# Binding a lysine-rich face of histone H1.3

A surface rich in lysine poses a mixed chemical problem. Each lysine ends in a positive charge that prefers water or a polar partner, but that charge sits on a long hydrocarbon stalk. Where lysines lie among leucines and isoleucines, a binder has to cover nonpolar surface without stranding the charges. The target here, the H15 domain of histone H1.3 from Caenorhabditis elegans, presented such a face, formed mostly by helices.

Target sequence: AHPPYINMVTAAINGLKERKGSSKIAILKYITKNYNVGDQIIKINARLRDTLNKGVVSKALVQSVGTGASGRFRVTE

Starting minibinder, 75 residues: PPATERVRAYDLNPDEPVEEAGYFDPTTGRFIPVPPNSVMEVSAEAAEALVEGELPVFAKDGDEPREFFFQRIED

This is the structural model for those sequences.
């Protein structure tokens, strides 16, 4: 059992407190360590990628460094 | 002999596979190939860095890091 992915992403970004934002890999590591999301890493990563993309489109998240799949992400203030 | 740990390596972009990817062993400096979606035995120092996401994986012919993820395997 785990909360919705957007909530886990938000918690990861806030917990990591990286000034330039958090990479997808750092968020994935945080989520797999701190939540019961299972062990199917490829599926978890696909859901995370989808959540990040939708979050940027909806402006819940900001891609603060880089472009495309290789950037860093912050929560919109 | 130096301590080693077993890790599972995941290529997070399986639809865009790379032919040969690997990392530079922090102890020896040697290029260590990482087959995608594999189980491998690595030095304890490399295992810690790979699992924490601090040791980049590169395609052998590329200059850009590839998106890999590592987890320790318990015996």
């Amino acid at each position: 059992a785990h909360p919705p992915y957007i909530n886990m992403v938000t918690a990861a970004i806030n917990g990591l407190k990286e000034r330039k934002g958090s990479s997808k890999i750092a968020i994935l590591k945080y989520i797999t360590k701190n939540y019961n999301v299972g062990d199917q890493i490829i599926k978890i990563n696909a859901r995370l990628r989808d959540t990040l993309n939708k979050g940027v489109v909806s402006k819940a998240l900001v891609q603060s460094v880089g472009t495309g799949a290789s950037g860093r992400f912050r929560v919109t203030e | 002999p130096p301590a080693t740990e077993r890790v599972r390596a995941y290529d997070l972009n399986p639809d865009e596979p790379v032919e040969e990817a690997g990392y530079f062993d922090p102890t020896t400096g040697r290029f260590i190939p990482v087959p995608p979606n594999s189980v491998m035995e690595v030095s304890a120092e490399a295992a810690e860095a790979l699992v924490e996401g601090e040791l980049p994986v590169f395609a052998k012919d590329g200059d850009e890091p590839r998106e890999f993820f590592f987890q320790r395997i318990e015996d």

All structures and binding outcomes described here were computed, and no measured affinities stand behind them.

In the starting model, binder F69 on strand 5 lay against target L28, K29 and I41. Binder Y10 on strand 1 and Q71 on strand 5 also met target I41, while binder loop residues L12 and P14 rested on target N45 and I42, respectively. Salt bridges joined binder E52, in helix 1, to target K29, and binder E67, in a loop, to target K24.

Each round applied script-chosen edits to the running best and was compared with it. Edited positions always belong to the binder.

## The outer loops and the salt bridges

In round 1, the calculations for T28→S and I73→V gave essentially unaltered binding. Each edit removed one carbon from a loop residue that had no lasting contact with the target before or after, which fits the lack of effect. The starting design remained the running best.

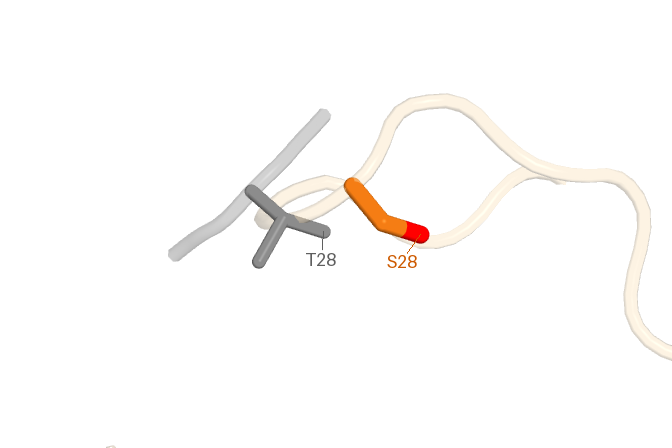
T28→S, with no target residue near enough to draw; close-ups show the old side chain in gray, the new one in orange and target residues in blue. Here and below, any dashes link polar atoms that lie close in one sampled model; some don't hold up in repeat predictions, and the text doesn't count them.

In round 2, V51→E with E52→Y was inconsequential for predicted binding. In helix 1, V51 had only grazed target K29, while E52 had paired with its charge. The edits moved the acid back one position and put an aromatic ring in its place. The variant could not be placed reliably on the target, so whether either residue made up for the old salt bridge was unclear. Neither edit was kept.

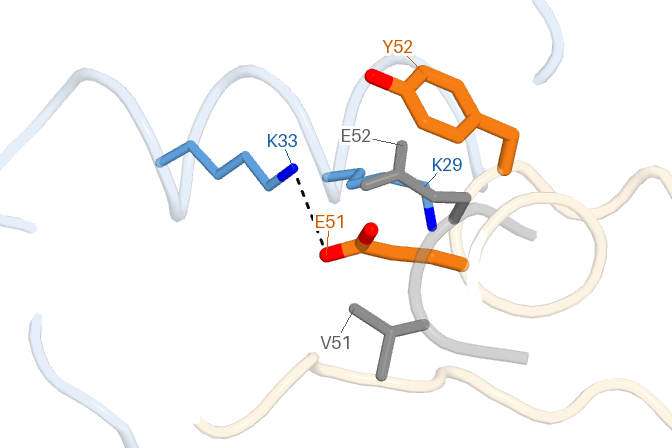
V51→E and E52→Y, with target K29 and K33.

For round 3, our calculations indicated that E52→D with E67→D disfavored complex formation. Aspartate keeps the charge of glutamate but is one methylene shorter. The acids may have lost the reach needed for target K29 and K24, although no trustworthy bound structure emerged to confirm this. The edits were dropped.

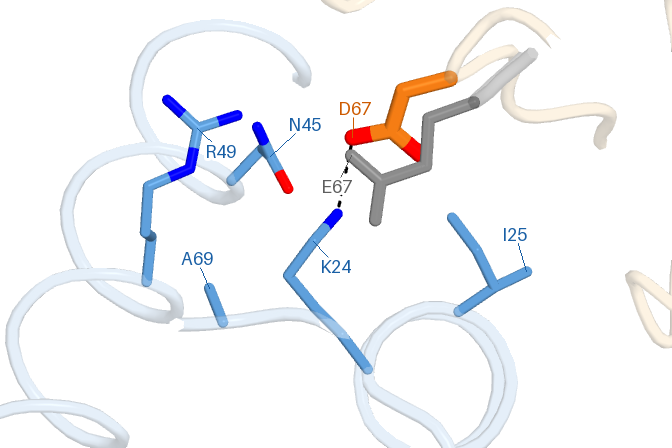
E67→D, with target K24, I25, N45 and R49.

## The nonpolar patch around target I41

With L12→V and F69→Y in round 4, the binder was predicted to grip the target less well. Valine shortened the side chain that had met target N45, and tyrosine added a hydroxyl to the ring lying against target L28, K29 and I41. Lost packing or a poorly accommodated hydroxyl could have been responsible, but the new contacts were unresolved. The running best stayed as it was.

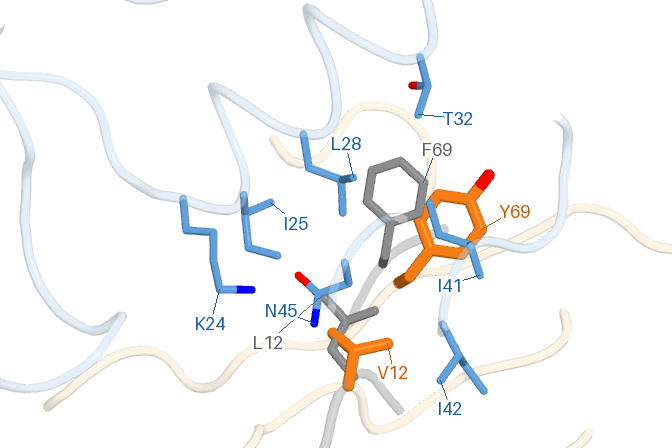
L12→V and F69→Y, with target residues including L28, I41 and N45.

Under Y10→I and Q71→I in round 5, the modelled affinity hardly moved. Both strand positions had touched target I41, and isoleucine is a chemically reasonable neighbor for another isoleucine. The variant's position on the target was uncertain, but the outcome suggested that neither the original ring nor the amide was indispensable. The edits were not adopted.

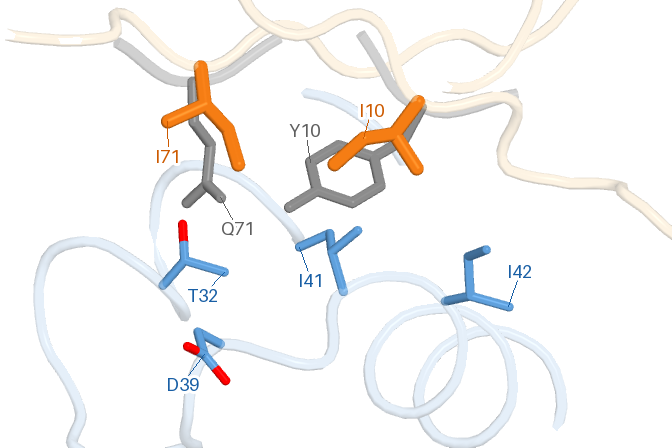
Y10→I and Q71→I, with target T32, D39, I41 and I42.

In round 6, the binding computed for E52→D with Q71→K was probably weaker. The acid facing target K29 was again shortened, and a positive charge replaced the neutral amide beside target I41. Either could plausibly hurt on this basic, partly nonpolar face, though there was no dependable model of the complex to consult. Both were set aside.

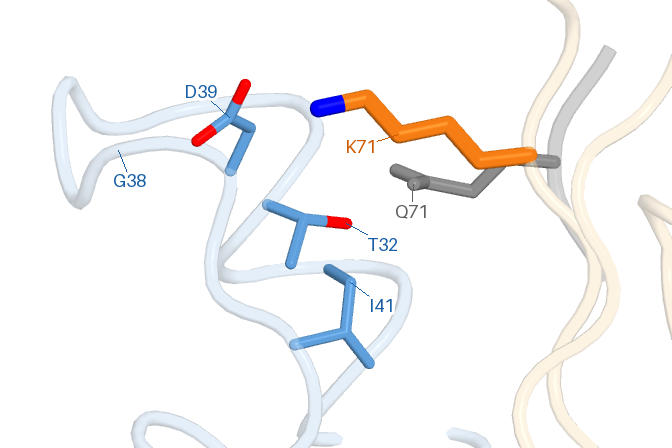
Q71→K, with target T32, G38, D39 and I41.

In round 7, P65→D with Q71→E was harmful to predicted binding. Loop residue P65 had made no persistent contact, although proline can stiffen a backbone. Glutamate at 71 put a charge where glutamine had leaned on target I41, and shielding a charge from water is costly. The new geometry was undetermined, but adding acids was evidently no automatic gain against a basic target. The pair was discarded.

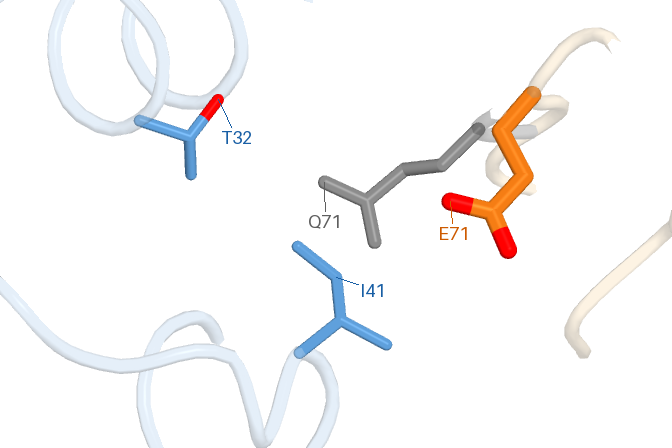
Q71→E, with target T32 and I41.

For round 8, the calculations indicated that E52→W with F69→W disfavored the complex. Bulky indole rings replaced the acid paired with target K29 and the phenyl ring at the center of the interface. Crowding at 69 was one possible cause, but without a credible bound arrangement the contacts could not settle it. The starting design stood.

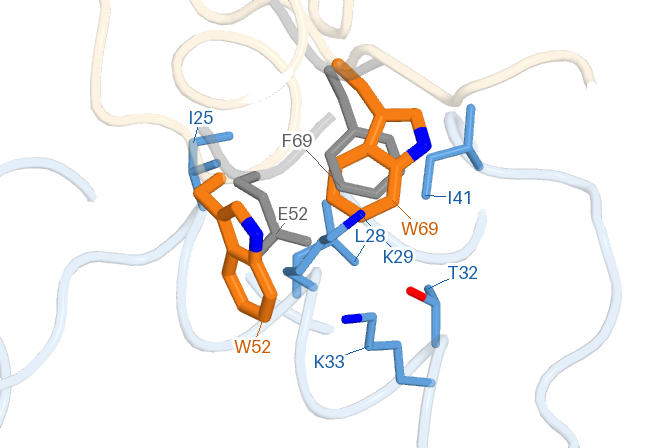
F69→W and E52→W, with target residues including I25, L28, K29 and I41.

With Y10→K, L12→W and E67→V in round 9, the binder was expected to hold the target more weakly. The edits put a positive charge at a position that had touched target I41, enlarged the residue facing target N45 and removed the acid paired with target K24. No clear binding mode emerged. Poorer charge complementarity and excess bulk were both plausible causes, and nothing was carried forward.

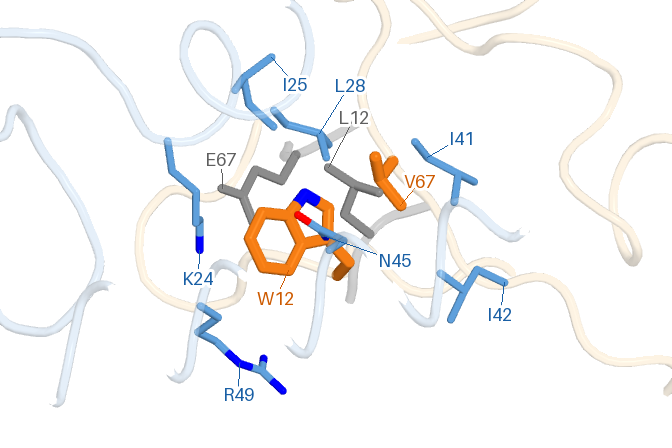
L12→W and E67→V, with target residues including K24, N45 and R49.

Under Y10→R, V51→P and F69→L in round 10, predicted affinity moved downward. Arginine brought charge to the position beside target I41. Proline, replacing a valine that had brushed target K29, may have distorted helix 1, and leucine offered the nonpolar patch less surface than phenylalanine. The complex was too uncertain to distinguish these possibilities, and the edits were rejected.

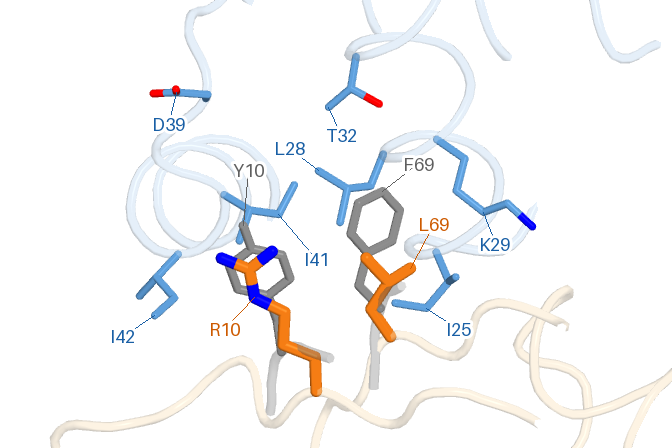
F69→L and Y10→R, with target residues including L28, K29, D39 and I41.

In round 11, the calculations for L12→S with F69→Q gave weaker binding. Polar side chains replaced the hydrophobic ones that had covered target N45 and the patch of target L28, K29 and I41. This presumably reduced the benefit of excluding water, although the variant had no well-defined placement. The starting design was still the running best.

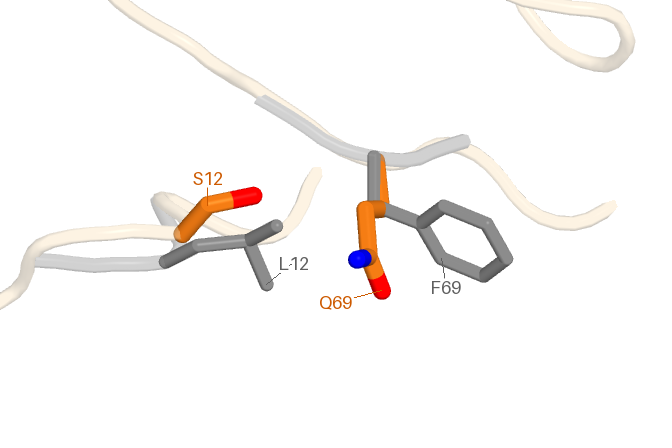
L12→S and F69→Q, with the old binder laid onto the new pose and no target residue near enough to draw.

## Binder helix 1 and target K29

In round 12, the combination of A49→L, V51→Q and E52→W was beneficial for predicted binding, and it became the running best. Position 49 had no stable target contact as either alanine or leucine. Where V51 had only skimmed target K29, Q51 lay along it and formed a hydrogen bond to it. W52 gave up the salt bridge and instead settled against target L16, A26 and K29.

A reasonable reading is that the binder now served both halves of the lysine, with an amide for its charged tip and a broad ring for its stalk and the neighboring nonpolar residues. No single edit could be credited. E52→W had also appeared in the unfavorable round 8, so the edits accompanying it mattered.

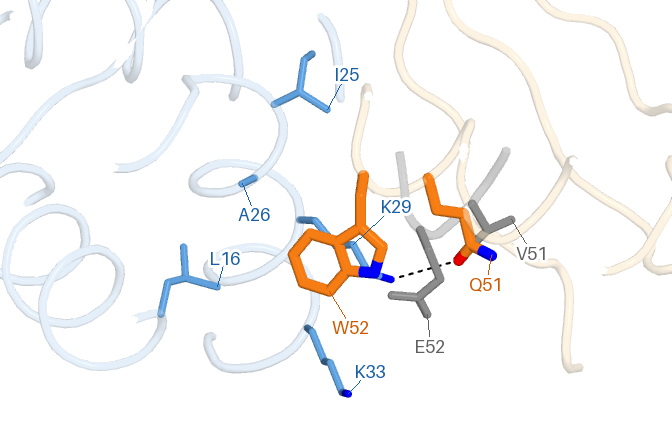
E52→W and V51→Q, with target L16, I25, A26, K29 and K33.

## Strands and loops around the contact surface

For round 13, our calculations indicated that I32→V with I73→V was neutral toward complex formation. Position 32 on strand 3 and position 73 in a loop each lost a carbon, and neither engaged the target steadily in either form. The round 12 design remained the running best.

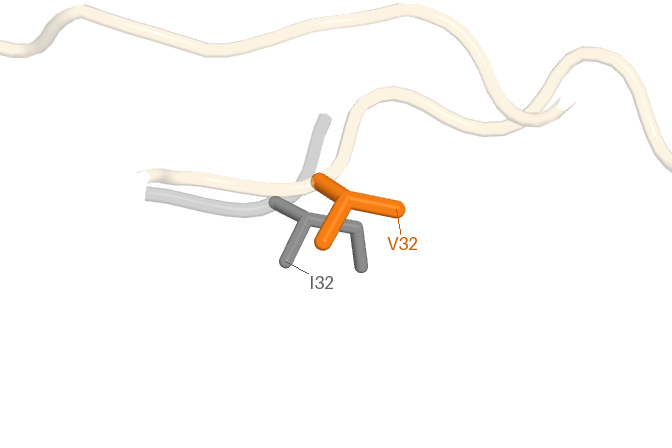
I32→V, with no target residue close enough to show.

With V42→I and F58→R in round 14, the binder was predicted to grip the target slightly better. Position 42 on strand 4 gained a carbon, and loop position 58 exchanged an aromatic ring for a charged group. Neither had a sustained target contact before or after, so the contacts did not explain the small gain. Both edits were carried forward.

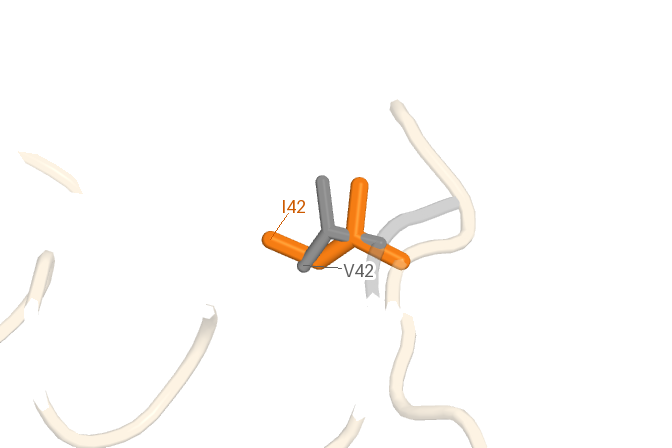
V42→I, with no target residue close enough to show.

Under I32→V and E54→K in round 15, the modelled affinity moved upward, and both edits joined the running best. Neither position held a steady contact, with its old residue or its new one. I32→V had been part of a neutral pair in round 13, which hinted at a role for the charge reversal at loop position 54, but E54→K was never tested alone. Target E18 lay in the vicinity, so a longer-range attraction was conceivable, though unproven.

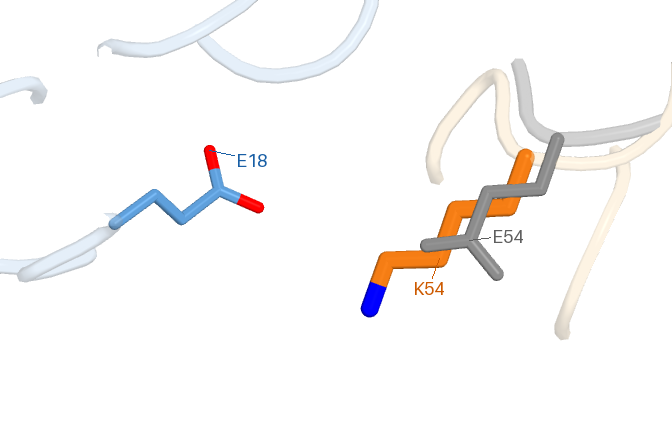
E54→K, with target E18.

## Packing residues across the interface

In round 16, the binding computed for L12→Y, P14→Y and W52→L was far weaker. Large phenolic side chains replaced the loop residues that had met target N45 and I42, and the loop lost a proline's restraint. Leucine may also have been too small to span target L16, A26 and K29 as tryptophan had. No reliable complex was available to apportion the loss, and the edits were dropped.

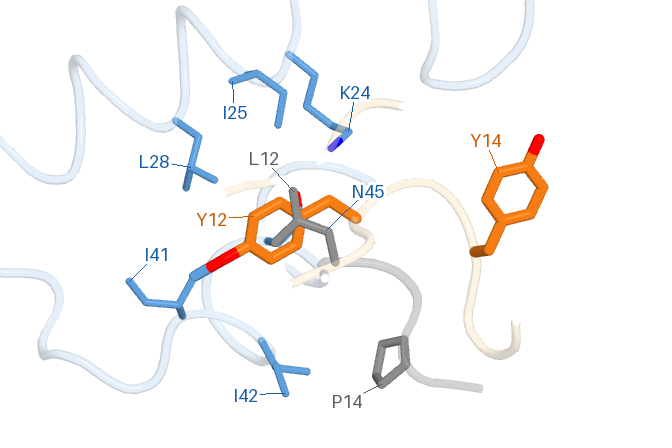
L12→Y and P14→Y, with target residues including I41, I42 and N45.

In round 17, W52→S with F69→L was severely harmful to predicted binding. The original rings had flanked target K29, with W52 extending to target L16 and A26, and F69 to target L28 and I41. Smaller side chains probably left much of that surface uncovered, although their contacts could not be established. These edits were not kept.

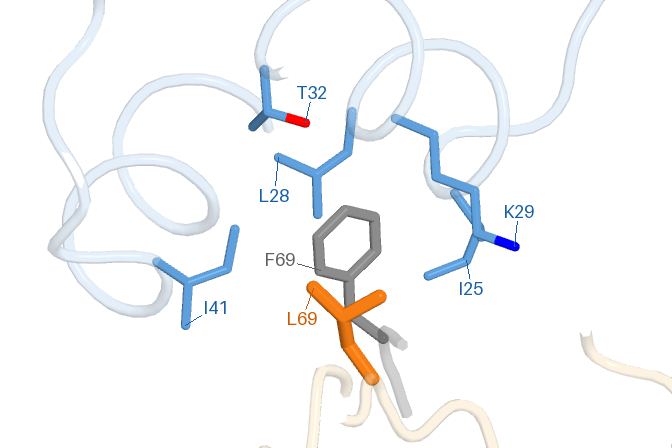
F69→L, with target I25, L28, K29, T32 and I41.

## The whole interface

The overall best was the design from round 15, carrying I32→V, V42→I, A49→L, V51→Q, E52→W, E54→K and F58→R.

Final sequence: PPATERVRAYDLNPDEPVEEAGYFDPTTGRFVPVPPNSVMEISAEAAELLQWGKLPVRAKDGDEPREFFFQRIED

Its predicted binding was far better than that of the starting design, and its interface was modelled with moderate confidence. In that model, target R49 also formed a hydrogen bond with binder N13 and a salt bridge with binder E67, although neither binder residue had been edited.

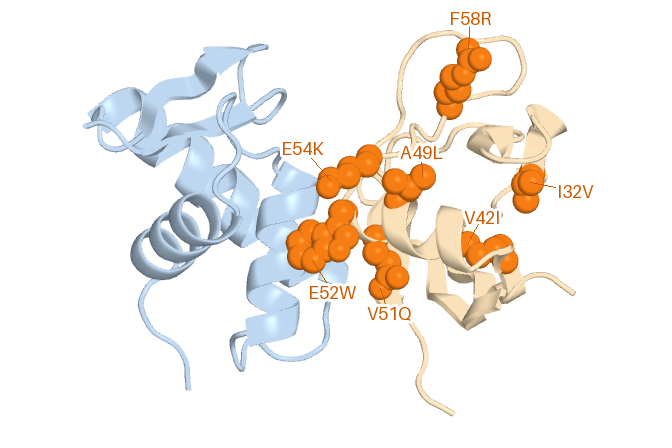
The final complex, with the target in pale blue, the binder in pale orange and the side chains that differ from the start as orange spheres.

The predictions favored a binder that covered the nonpolar surface around target K29 and offered polar partners to the charges. At the center, this meant phenylalanine at binder position 69 against target L28, K29 and I41, tryptophan at 52 against target L16, A26 and K29, and a hydrogen-bonding glutamine at 51. Around them, the favored design kept binder L12 and P14 against target N45 and I42, N13 beside target R49, and a full-length glutamate at 67 reaching target K24 and R49. Binder positions 10 and 71, beside target I41, fared best with uncharged side chains.

The cautions are inferences, because every round combined edits. Predicted binding fell whenever binder F69, L12 or E67 was replaced, and it fell sharply in the rounds that shrank W52. The predictions also argued against charges at 10 or 71, aspartate at 52, proline within helix 1, and adding acids merely because the target is basic.